# Talking Through a Heavy-Chain and Light-Chain Design Series Against a DUF2283 Domain

The target was a DUF2283 domain-containing protein from an unclassified Deinococcus. The binder was an antibody Fv, numbered sequentially along each chain.

Target sequence: MEIRIDEQANAAYIRLASGKVHETRTVGEFHVDYARSGKVLGIEILGLRQYLEKHGSIKIPPRLLQQANAA

Starting binder sequence: VH: EVQLVESGPGLVQPSQSLSITCTVSGFPSPAHRDHWVRQSPGKGLEWLGVIFYDGRIYYNAAFISRLSITKDNSKSQVFFKMNSLQPNDTAVYYCDRRRPFREVEDYWGQGTLVTVSA VL: DVLMTQSPLSLPVSLGDQASISCRSSQTLLDEFYENNIEWYLQKPGQSPKLLIYKVTHQAYGVPDRFSGSGSGTDFTLKISRVEAEDLGVYYCFQSSKGSYTFGGGTKLEIK

This is the structural model for those sequences.
């Protein structure tokens, strides 16, 4: 798992798996990258400072972590 | 397939305003930033400004008094307006959209030539 | 504004050669964020520019490994380990660290 922060853009990306992005869907406050298989590849947070003010930390739903580990 | 298309007037008279619309299709994730850049034989590539996903805008200081950048996310459009054009504003105008982070991709329109009559 | 000076202005090569393109900024780009926002673009004839390198050293998506960037302070370099015909065109450096963002004047990579 790799986390990149772009402070100028006020955004974060959490890379959960390798692969080519097939589509991106909004899941709650996240923008989630999926492979063609439906595997979760990464999670993008826009408005990172506002997100952290509201939630205190980055809180990834367990089902997205499970979808990143799926074979 | 991601496509950016600039739609502008082609020919502009001196002292008139220029409006260009950048229409984006096929983009797989929210854009972080959209840039406007122009290219002319005498000045090469010039950065004009950037608008971020959250509405923040930074303008090139030389253009800030006559330049406005806006966007409509529901239509996937970015708008460029520049007032008081002169012949030395003749250039190809580009929009450029980025998917940032580890596997950064950039997408440019084909550019639109704007000619300001002498 | 930061002036970005590229050298050489024209770089004739044979296919398979290593090529090296320099970009120098008029000011140091190391600031309180301690990152240089230096990018390299290639514009092929009749095409729009395309991002090759961002944040000095990182390859953009789909960019071949033969392209590498380096540098710090005021001196930045793009290297191509083995030039291919598809690499021909004009290369531009770009800074987005200070003031109004600025491009270099370009370096034309062309066949001898």
């Amino acid at each position: 798992m790799e986390i990149r922060i772009d402070e100028q853009a006020n955004a974060a990306y959490i890379r959960l798996a390798s692969g080519k992005v097939h589509e991106t869907r909004t899941v709650g406050e996240f923008h989630v990258d999926y492979a063609r298989s439906g595997k979760v590849l990464g999670i993008e947070i826009l408005g990172l400072r506002q997100y952290l003010e509201k939630h205190g930390s980055i809180k990834i739903p367990p089902r997205l972590l499970q979808q990143a580990n799926a074979a | 397939e991601v496509q950016l298309v600039e739609s502008g007037p082609g020919l502009v008279q001196p002292s008139q305003s220029l409006s260009i619309t950048c229409t984006v299709s096929g983009f797989p994730s929210p854009a972080h930033r959209d840039h406007w850049v122009r290219q002319s034989p005498g000045k090469g590539l010039e950065w004009l400004g950037v608008i971020f996903y959250d509405g923040r805008i930074y303008y090139n200081a030389a253009f800030i008094s006559r330049l406005s950048i806006t966007k409509d996310n529901s239509k996937s459009q970015v708008f460029f307006k520049m007032n008081s054009l002169q012949p030395n504003d003749t250039a190809v105008y580009y929009c450029d959209r980025r998917r940032p982070f580890r596997e950064v991709e950039d997408y440019w329109g084909q550019g639109t030539l704007v000619t300001v009559s002498a | 504004d930061v002036l970005m000076t590229q050298s050489p202005l024209s770089l004739p090569v044979s296919l398979g050669d290593q090529a090296s393109i320099s970009c120098r900024s008029s000011q140091t780009l190391l600031d309180e964020f301690y990152e240089n926002n230096i990018e390299w673009y290639l514009q092929k004839p009749g095409q729009s520019p395309k991002l090759l390198i961002y944040k000095v050293t990182h390859q953009a998506y789909g960019v071949p490994d033969r392209f590498s960037g380096s540098g710090s302070g005021t001196d930045f370099t793009l290297k191509i380990s083995r030039v291919e015909a598809e690499d021909l065109g004009v290369y531009y450096c770009f800074q987005s660290s200070k003031g109004s963002y600025t491009f270099g004047g370009g370096t034309k990579l062309e066949i001898k």

Every structure and every outcome in this talk came from computation, not from a laboratory measurement.

The site was a mixed surface. Its strands supplied target Arg4, Asp6, Asn10 to Tyr13, Arg15, His22 to Thr24, His31, Asp33, Glu44 and Leu46. Helical residues Glu7, Gln8, Ala9 and Arg49 sat alongside, with Val21 and Gly47 in loops. A binder therefore met acids, bases and small greasy patches close together. The starting design had no pose that could be trusted, so its contacts could not be read.

## Heavy-Chain Phe52His, Tyr53Phe and Arg99His

The first design changed two neighbors in CDR-H2 and one residue in CDR-H3. With Phe52His, Tyr53Phe and Arg99His together, binding was predicted to weaken, and the starting design remained the working design. Neither version gave a reliable pose, so no contact explained the drop. One possibility is that polar His suited position 52 less well than greasy Phe, but the three mutations were never separated here.

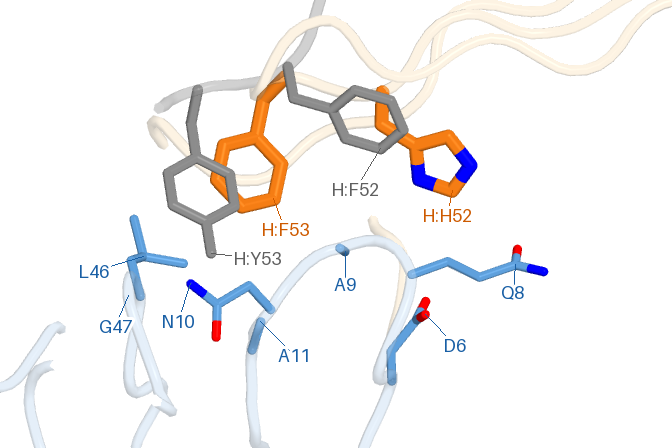
Close-up of heavy-chain Tyr53Phe and Phe52His near target Gln8, Ala9, Asn10 and Leu46, with the old side chain gray, the new one orange and the target's residues blue. In every panel, a dashed line is a polar contact in that particular model; the text counts only contacts that most of the models share.

## Heavy-Chain Arg99Tyr and Phe101Tyr with Light-Chain Ser96Gly

Two CDR-H3 mutations came with one in CDR-L3. Engineered into the working design, Arg99Tyr, Phe101Tyr and light-chain Ser96Gly were predicted to loosen binding to the target, so none was kept. The pose was again too uncertain to interpret. Phe101Tyr added a polar hydroxyl to an aromatic ring, and Ser96Gly removed a side chain, but the blame could not be divided among the three.

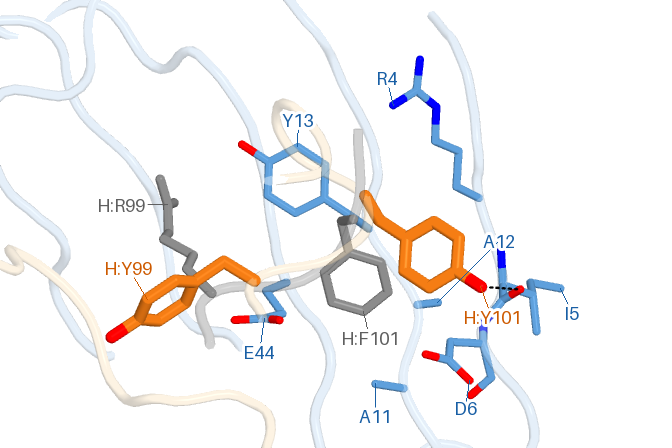
Close-up of heavy-chain Phe101Tyr and Arg99Tyr near target Arg4, Asp6, Tyr13 and Glu44.

## Heavy-Chain Arg33Val

This design tested one CDR-H1 residue alone. Within the binding region of the binder, Arg33Val was predicted to have a neutral influence on binding, and the working design stayed as it was. Val gave up a positive charge for a small greasy side chain. With no dependable pose before or after, the simplest inference was that this charge was not essential.

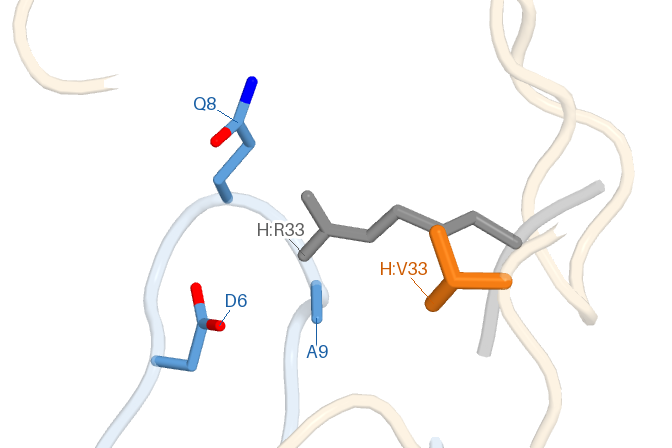
Close-up of heavy-chain Arg33Val near target Asp6, Gln8 and Ala9.

## Heavy-Chain Phe52Leu

Next came position 52 in CDR-H2, by itself. Introducing Phe52Leu into the binder lowered its predicted affinity for the target, and Phe52 was retained. Leu is greasy like Phe but has no aromatic ring, so the ring itself may have mattered. That remained an inference, since no settled pose showed what either side chain touched.

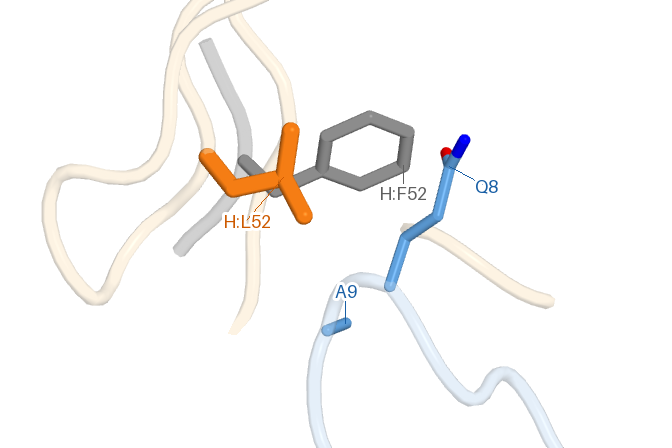
Close-up of heavy-chain Phe52Leu near target Gln8 and Ala9, with the old binder laid onto the new pose.

## Heavy-Chain His32Tyr

The neighbor of Arg33 in CDR-H1 was then changed alone. It seemed that His32Tyr, when placed in the working design, was inconsequential for predicted binding, and His32 stayed. Both side chains are aromatic with some polar character, which may be why the swap cost nothing. The models offered no firm contact to check that against.

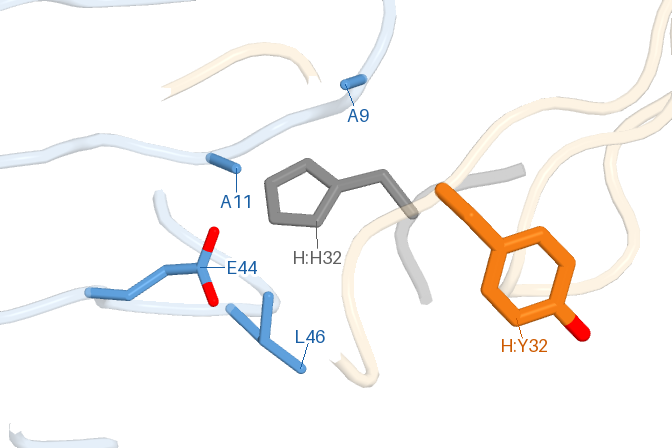
Close-up of heavy-chain His32Tyr near target Ala9, Ala11, Glu44 and Leu46.

## Heavy-Chain Arg33Lys and Phe101Asp with Light-Chain Tyr101Lys

This design touched CDR-H1, CDR-H3 and CDR-L3 at once. With Arg33Lys, Phe101Asp and light-chain Tyr101Lys, binding was predicted to weaken, and all three were dropped. Arg33Lys kept its positive charge, whereas the other two each replaced an aromatic ring with a charged chain. Those larger changes were the likelier cause, though the pose was too unclear to confirm it.

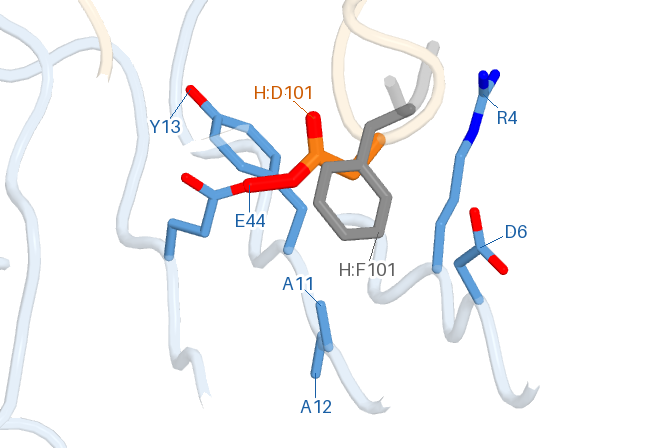
Close-up of heavy-chain Phe101Asp near target Arg4, Asp6, Tyr13 and Glu44.

## Heavy-Chain Arg33Tyr and Arg56Tyr with Light-Chain Tyr54Ser

Two heavy-chain arginines, in CDR-H1 and CDR-H2, became Tyr, while a light-chain framework Tyr became Ser. Engineered into the working design, Arg33Tyr, Arg56Tyr and light-chain Tyr54Ser were predicted to loosen binding, so the design was set aside. Two positive charges and one aromatic ring had gone together. No trustworthy contacts showed which loss counted.

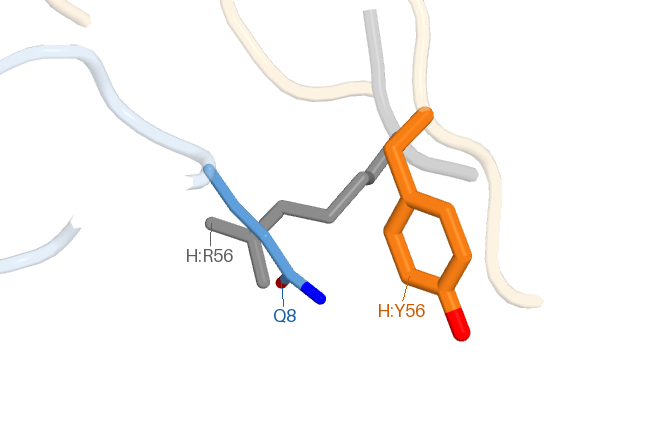
Close-up of heavy-chain Arg56Tyr near target Gln8, with the old binder laid onto the new pose.

## Heavy-Chain Arg56Met

Position 56 in CDR-H2 now stood alone. Arg56Met within the binding region was predicted to disfavor binding to the target, and Arg56 was kept. Met is long and flexible, as Arg is, but it is uncharged and poorly suited to hydrogen bonding. The result suggested that the polar, charged end of Arg was useful, although the pose was still not firm enough to show a partner.

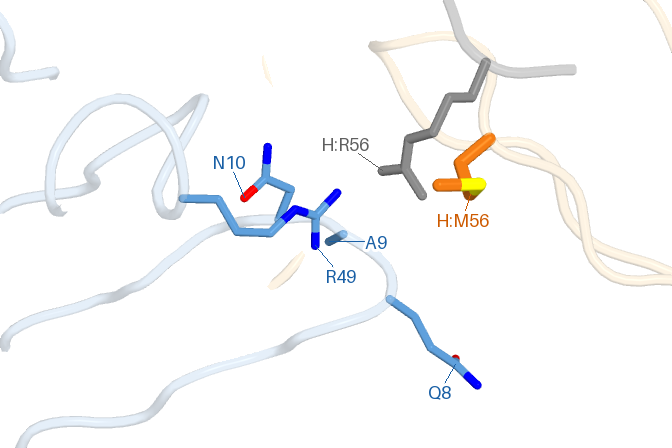
Close-up of heavy-chain Arg56Met near target Gln8, Ala9, Asn10 and Arg49.

## Heavy-Chain Arg99Glu

Here a single CDR-H3 residue had its charge reversed. Introducing Arg99Glu into the binder raised its predicted affinity for the target by a large margin, and this became the working design. Glu99 itself held no lasting contact with the target, so the gain was not explained by a new bond. Position 99 had been the last of three consecutive arginines, and an acid there may have eased the crowding of positive charge within the loop.

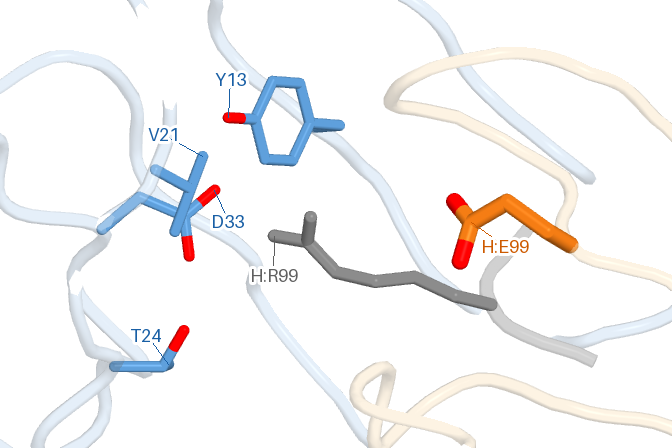
Close-up of heavy-chain Arg99Glu near target Tyr13, Val21, Thr24 and Asp33.

## Light-Chain Gln59Arg, Gly99Phe and Tyr101Lys

On top of Glu99, this design changed one CDR-L2 residue and two in CDR-L3. It seemed that Gln59Arg, Gly99Phe and Tyr101Lys, when placed together in the working design, were strongly unfavorable to predicted binding, and they were rejected. Positions 59 and 99 made no steady contact before or after, and residue 101 only grazed target Gln8 in both versions. Nearby, the backbone hydrogen bond from light-chain Ser96 to Gln8 disappeared. Bulky Phe in place of Gly may have disturbed the loop.

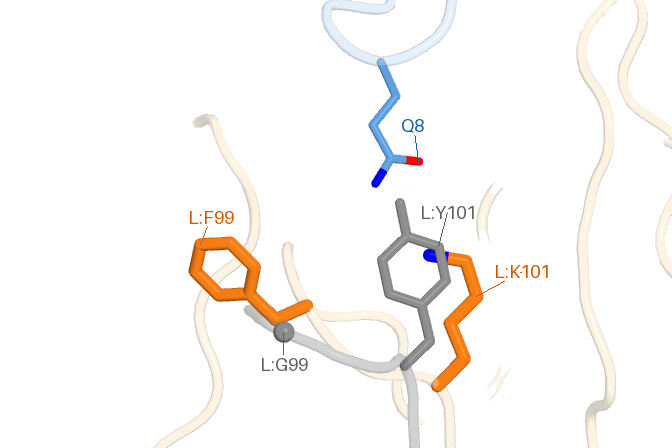
Close-up of light-chain Tyr101Lys and Gly99Phe near target Gln8.

## Heavy-Chain Phe52Trp and Arg98Tyr with Light-Chain Ile38Leu

These mutations fell in CDR-H2, CDR-H3 and CDR-L1. With Phe52Trp, Arg98Tyr and light-chain Ile38Leu, binding was predicted to improve, and all three joined Arg99Glu in the working design. Trp52 rested against target Gln8 and Ala9, just as Phe52 had, and its larger aromatic surface may have helped. The other two mutated residues had no steady contact.

Elsewhere, heavy-chain Phe27 now met target His22, the Pro100 backbone bonded to target Arg4, and Arg102 exchanged a salt bridge with target Glu44 for packing on Val21. Arg33 lost its hydrogen bond to Gln8, yet the design still came out ahead. Credit belonged to the set, not to any one member.

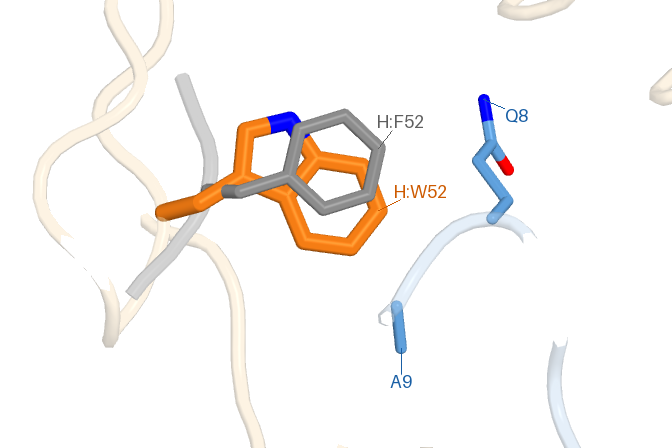
Close-up of heavy-chain Phe52Trp near target Gln8 and Ala9.

## Heavy-Chain Glu105Tyr with Light-Chain Phe33Leu and Ser100Pro

One CDR-H3 mutation joined two on the light chain, in CDR-L1 and CDR-L3. Engineered into the working design, Glu105Tyr, Phe33Leu and Ser100Pro were predicted to loosen binding markedly, and none went forward. Light-chain Leu33 still packed on target Glu7, as Phe33 had, while positions 105 and 100 lacked steady contacts throughout. The visible losses lay elsewhere: Phe27 left His22, Ser29 lost its hydrogen bond to Glu44, and the Pro100 backbone lost Arg4. Arg102 regained its salt bridge with Glu44, but that did not rescue the design.

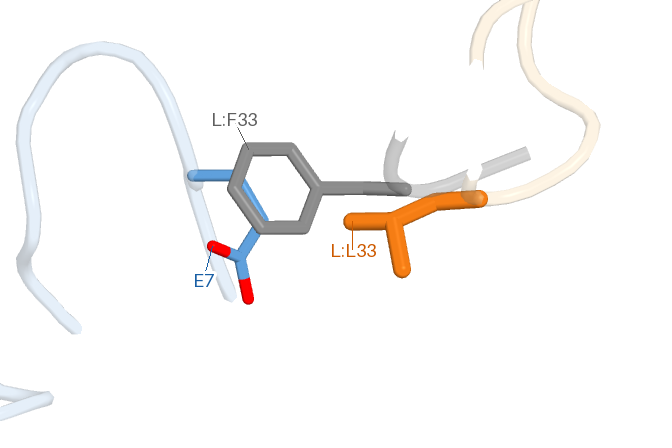
Close-up of light-chain Phe33Leu near target Glu7, with the old binder laid onto the new pose.

## Heavy-Chain Ser29Ala, Val104Pro and Glu105Tyr

This design paired a CDR-H1 mutation with two in CDR-H3. Ser29Ala, Val104Pro and Glu105Tyr within the binding region were predicted to have a neutral influence overall, so the working design was unchanged. Ala29 could not keep the side-chain hydrogen bond that Ser29 had made to target Glu44. Val104 had only brushed target Arg4, a light touch that passed to Tyr105. Arg102 also lost contacts with Arg15 and Val21. The contacts did not explain why these losses cost so little.

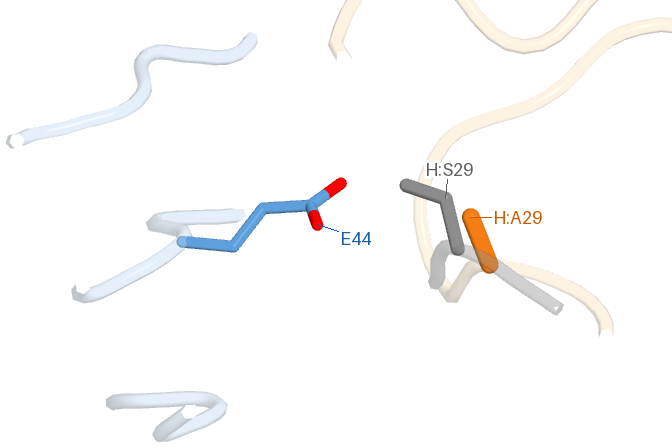
Close-up of heavy-chain Ser29Ala near target Glu44.

## Heavy-Chain Ile57Thr with Light-Chain Gly99Phe and Tyr101Lys

A CDR-H2 mutation accompanied two in CDR-L3. Introducing Ile57Thr, Gly99Phe and Tyr101Lys into the binder lowered its predicted affinity sharply, and the working design stood. Neither position 57 nor position 99 had a steady contact in either version. Light-chain Tyr101 lost its faint touch on Gln8 when it became Lys. So small a contact seemed unlikely to account for so large a fall.

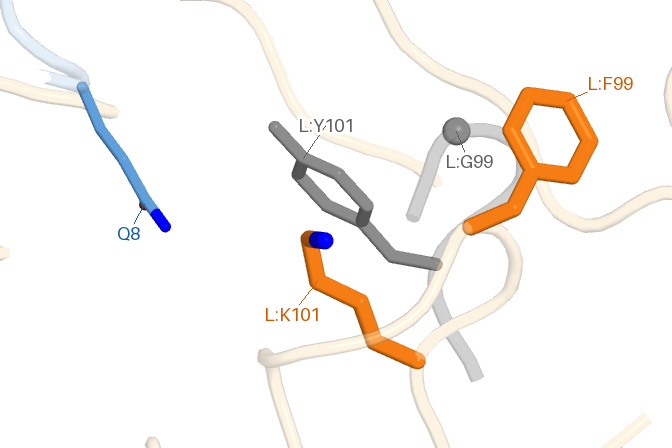
Close-up of light-chain Tyr101Lys and Gly99Phe near target Gln8.

## Heavy-Chain Glu105Tyr with Light-Chain Asp31Asn and Gly99Phe

The last design combined one CDR-H3 mutation with changes in CDR-L1 and CDR-L3. It seemed that Glu105Tyr, Asp31Asn and Gly99Phe, when placed in the working design, were strongly unfavorable to predicted binding, and they were discarded. None of the three positions touched the target steadily before or after. The surroundings shifted, however: Phe27 left His22, Ser29 lost Glu44, and heavy-chain Glu99 came close to Glu44, where two negative charges would be expected to repel.

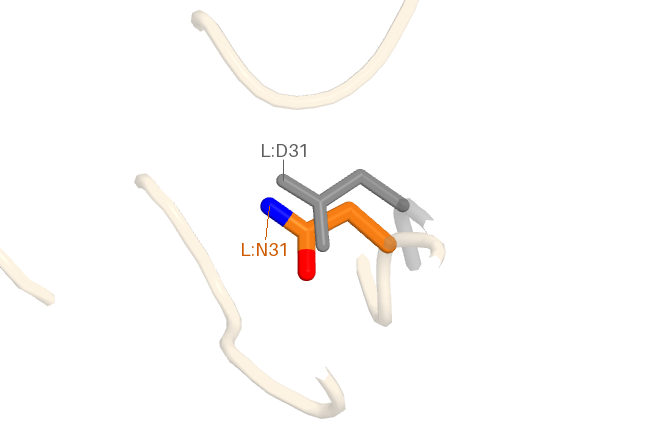
Close-up of light-chain Asp31Asn, with no target residue close enough to be drawn.

## The Design That Remained

The best design overall carried heavy-chain Phe52Trp, Arg98Tyr and Arg99Glu with light-chain Ile38Leu. It was predicted to be far better than the start, with moderate confidence in its interface.

Final binder sequence: VH: EVQLVESGPGLVQPSQSLSITCTVSGFPSPAHRDHWVRQSPGKGLEWLGVIWYDGRIYYNAAFISRLSITKDNSKSQVFFKMNSLQPNDTAVYYCDRYEPFREVEDYWGQGTLVTVSA VL: DVLMTQSPLSLPVSLGDQASISCRSSQTLLDEFYENNLEWYLQKPGQSPKLLIYKVTHQAYGVPDRFSGSGSGTDFTLKISRVEAEDLGVYYCFQSSKGSYTFGGGTKLEIK

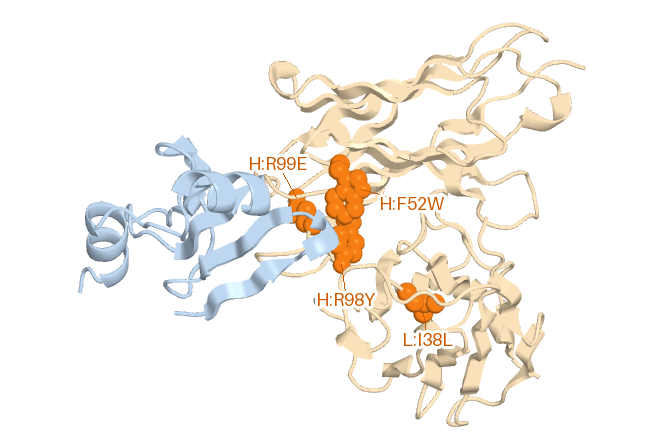
The whole final complex, with the target pale blue, the binder pale orange and the side chains that differ from the start shown as orange spheres.

## What This Target Wanted from a Binder

The predictions favored a heavy-chain-led interface. At position 52, a large aromatic side chain suited target Gln8 and Ala9: Leu alone was worse, His was worse in company, and Trp arrived within an improved set. Tyr53 and Arg56 are best kept, since in the final model their side chains hydrogen bonded to target backbone, Tyr53 at Ala9, Asn10 and Gly47, and Arg56 at Gln8 and Ala9. Losing Arg56 to Met was costly by itself.

In CDR-H3, Glu at position 99 had the clearest support, having been tested alone. Phe101 packed across Arg4, Asp6, Ala11, Ala12, Tyr13 and Glu44, so a greasy aromatic looked right there, though Tyr and Asp were tried only in combinations. Arg102 suited its acidic and polar surroundings, with a modelled salt bridge to Asp33 and a hydrogen bond to Thr24.

Positions 32 and 33 of the heavy chain looked tolerant, as His32Tyr and Arg33Val changed little. Ser29 bonded to Glu44, yet its loss was absorbed in one combination. On the light chain, Phe33 packed on Glu7 and the Ser96 backbone bonded to Gln8. The predictions favored leaving Gly99 alone, because every design with Phe there fell sharply, although other mutations were always present. Light-chain Tyr101Lys also appeared only in losing combinations, so it is best avoided until tested by itself.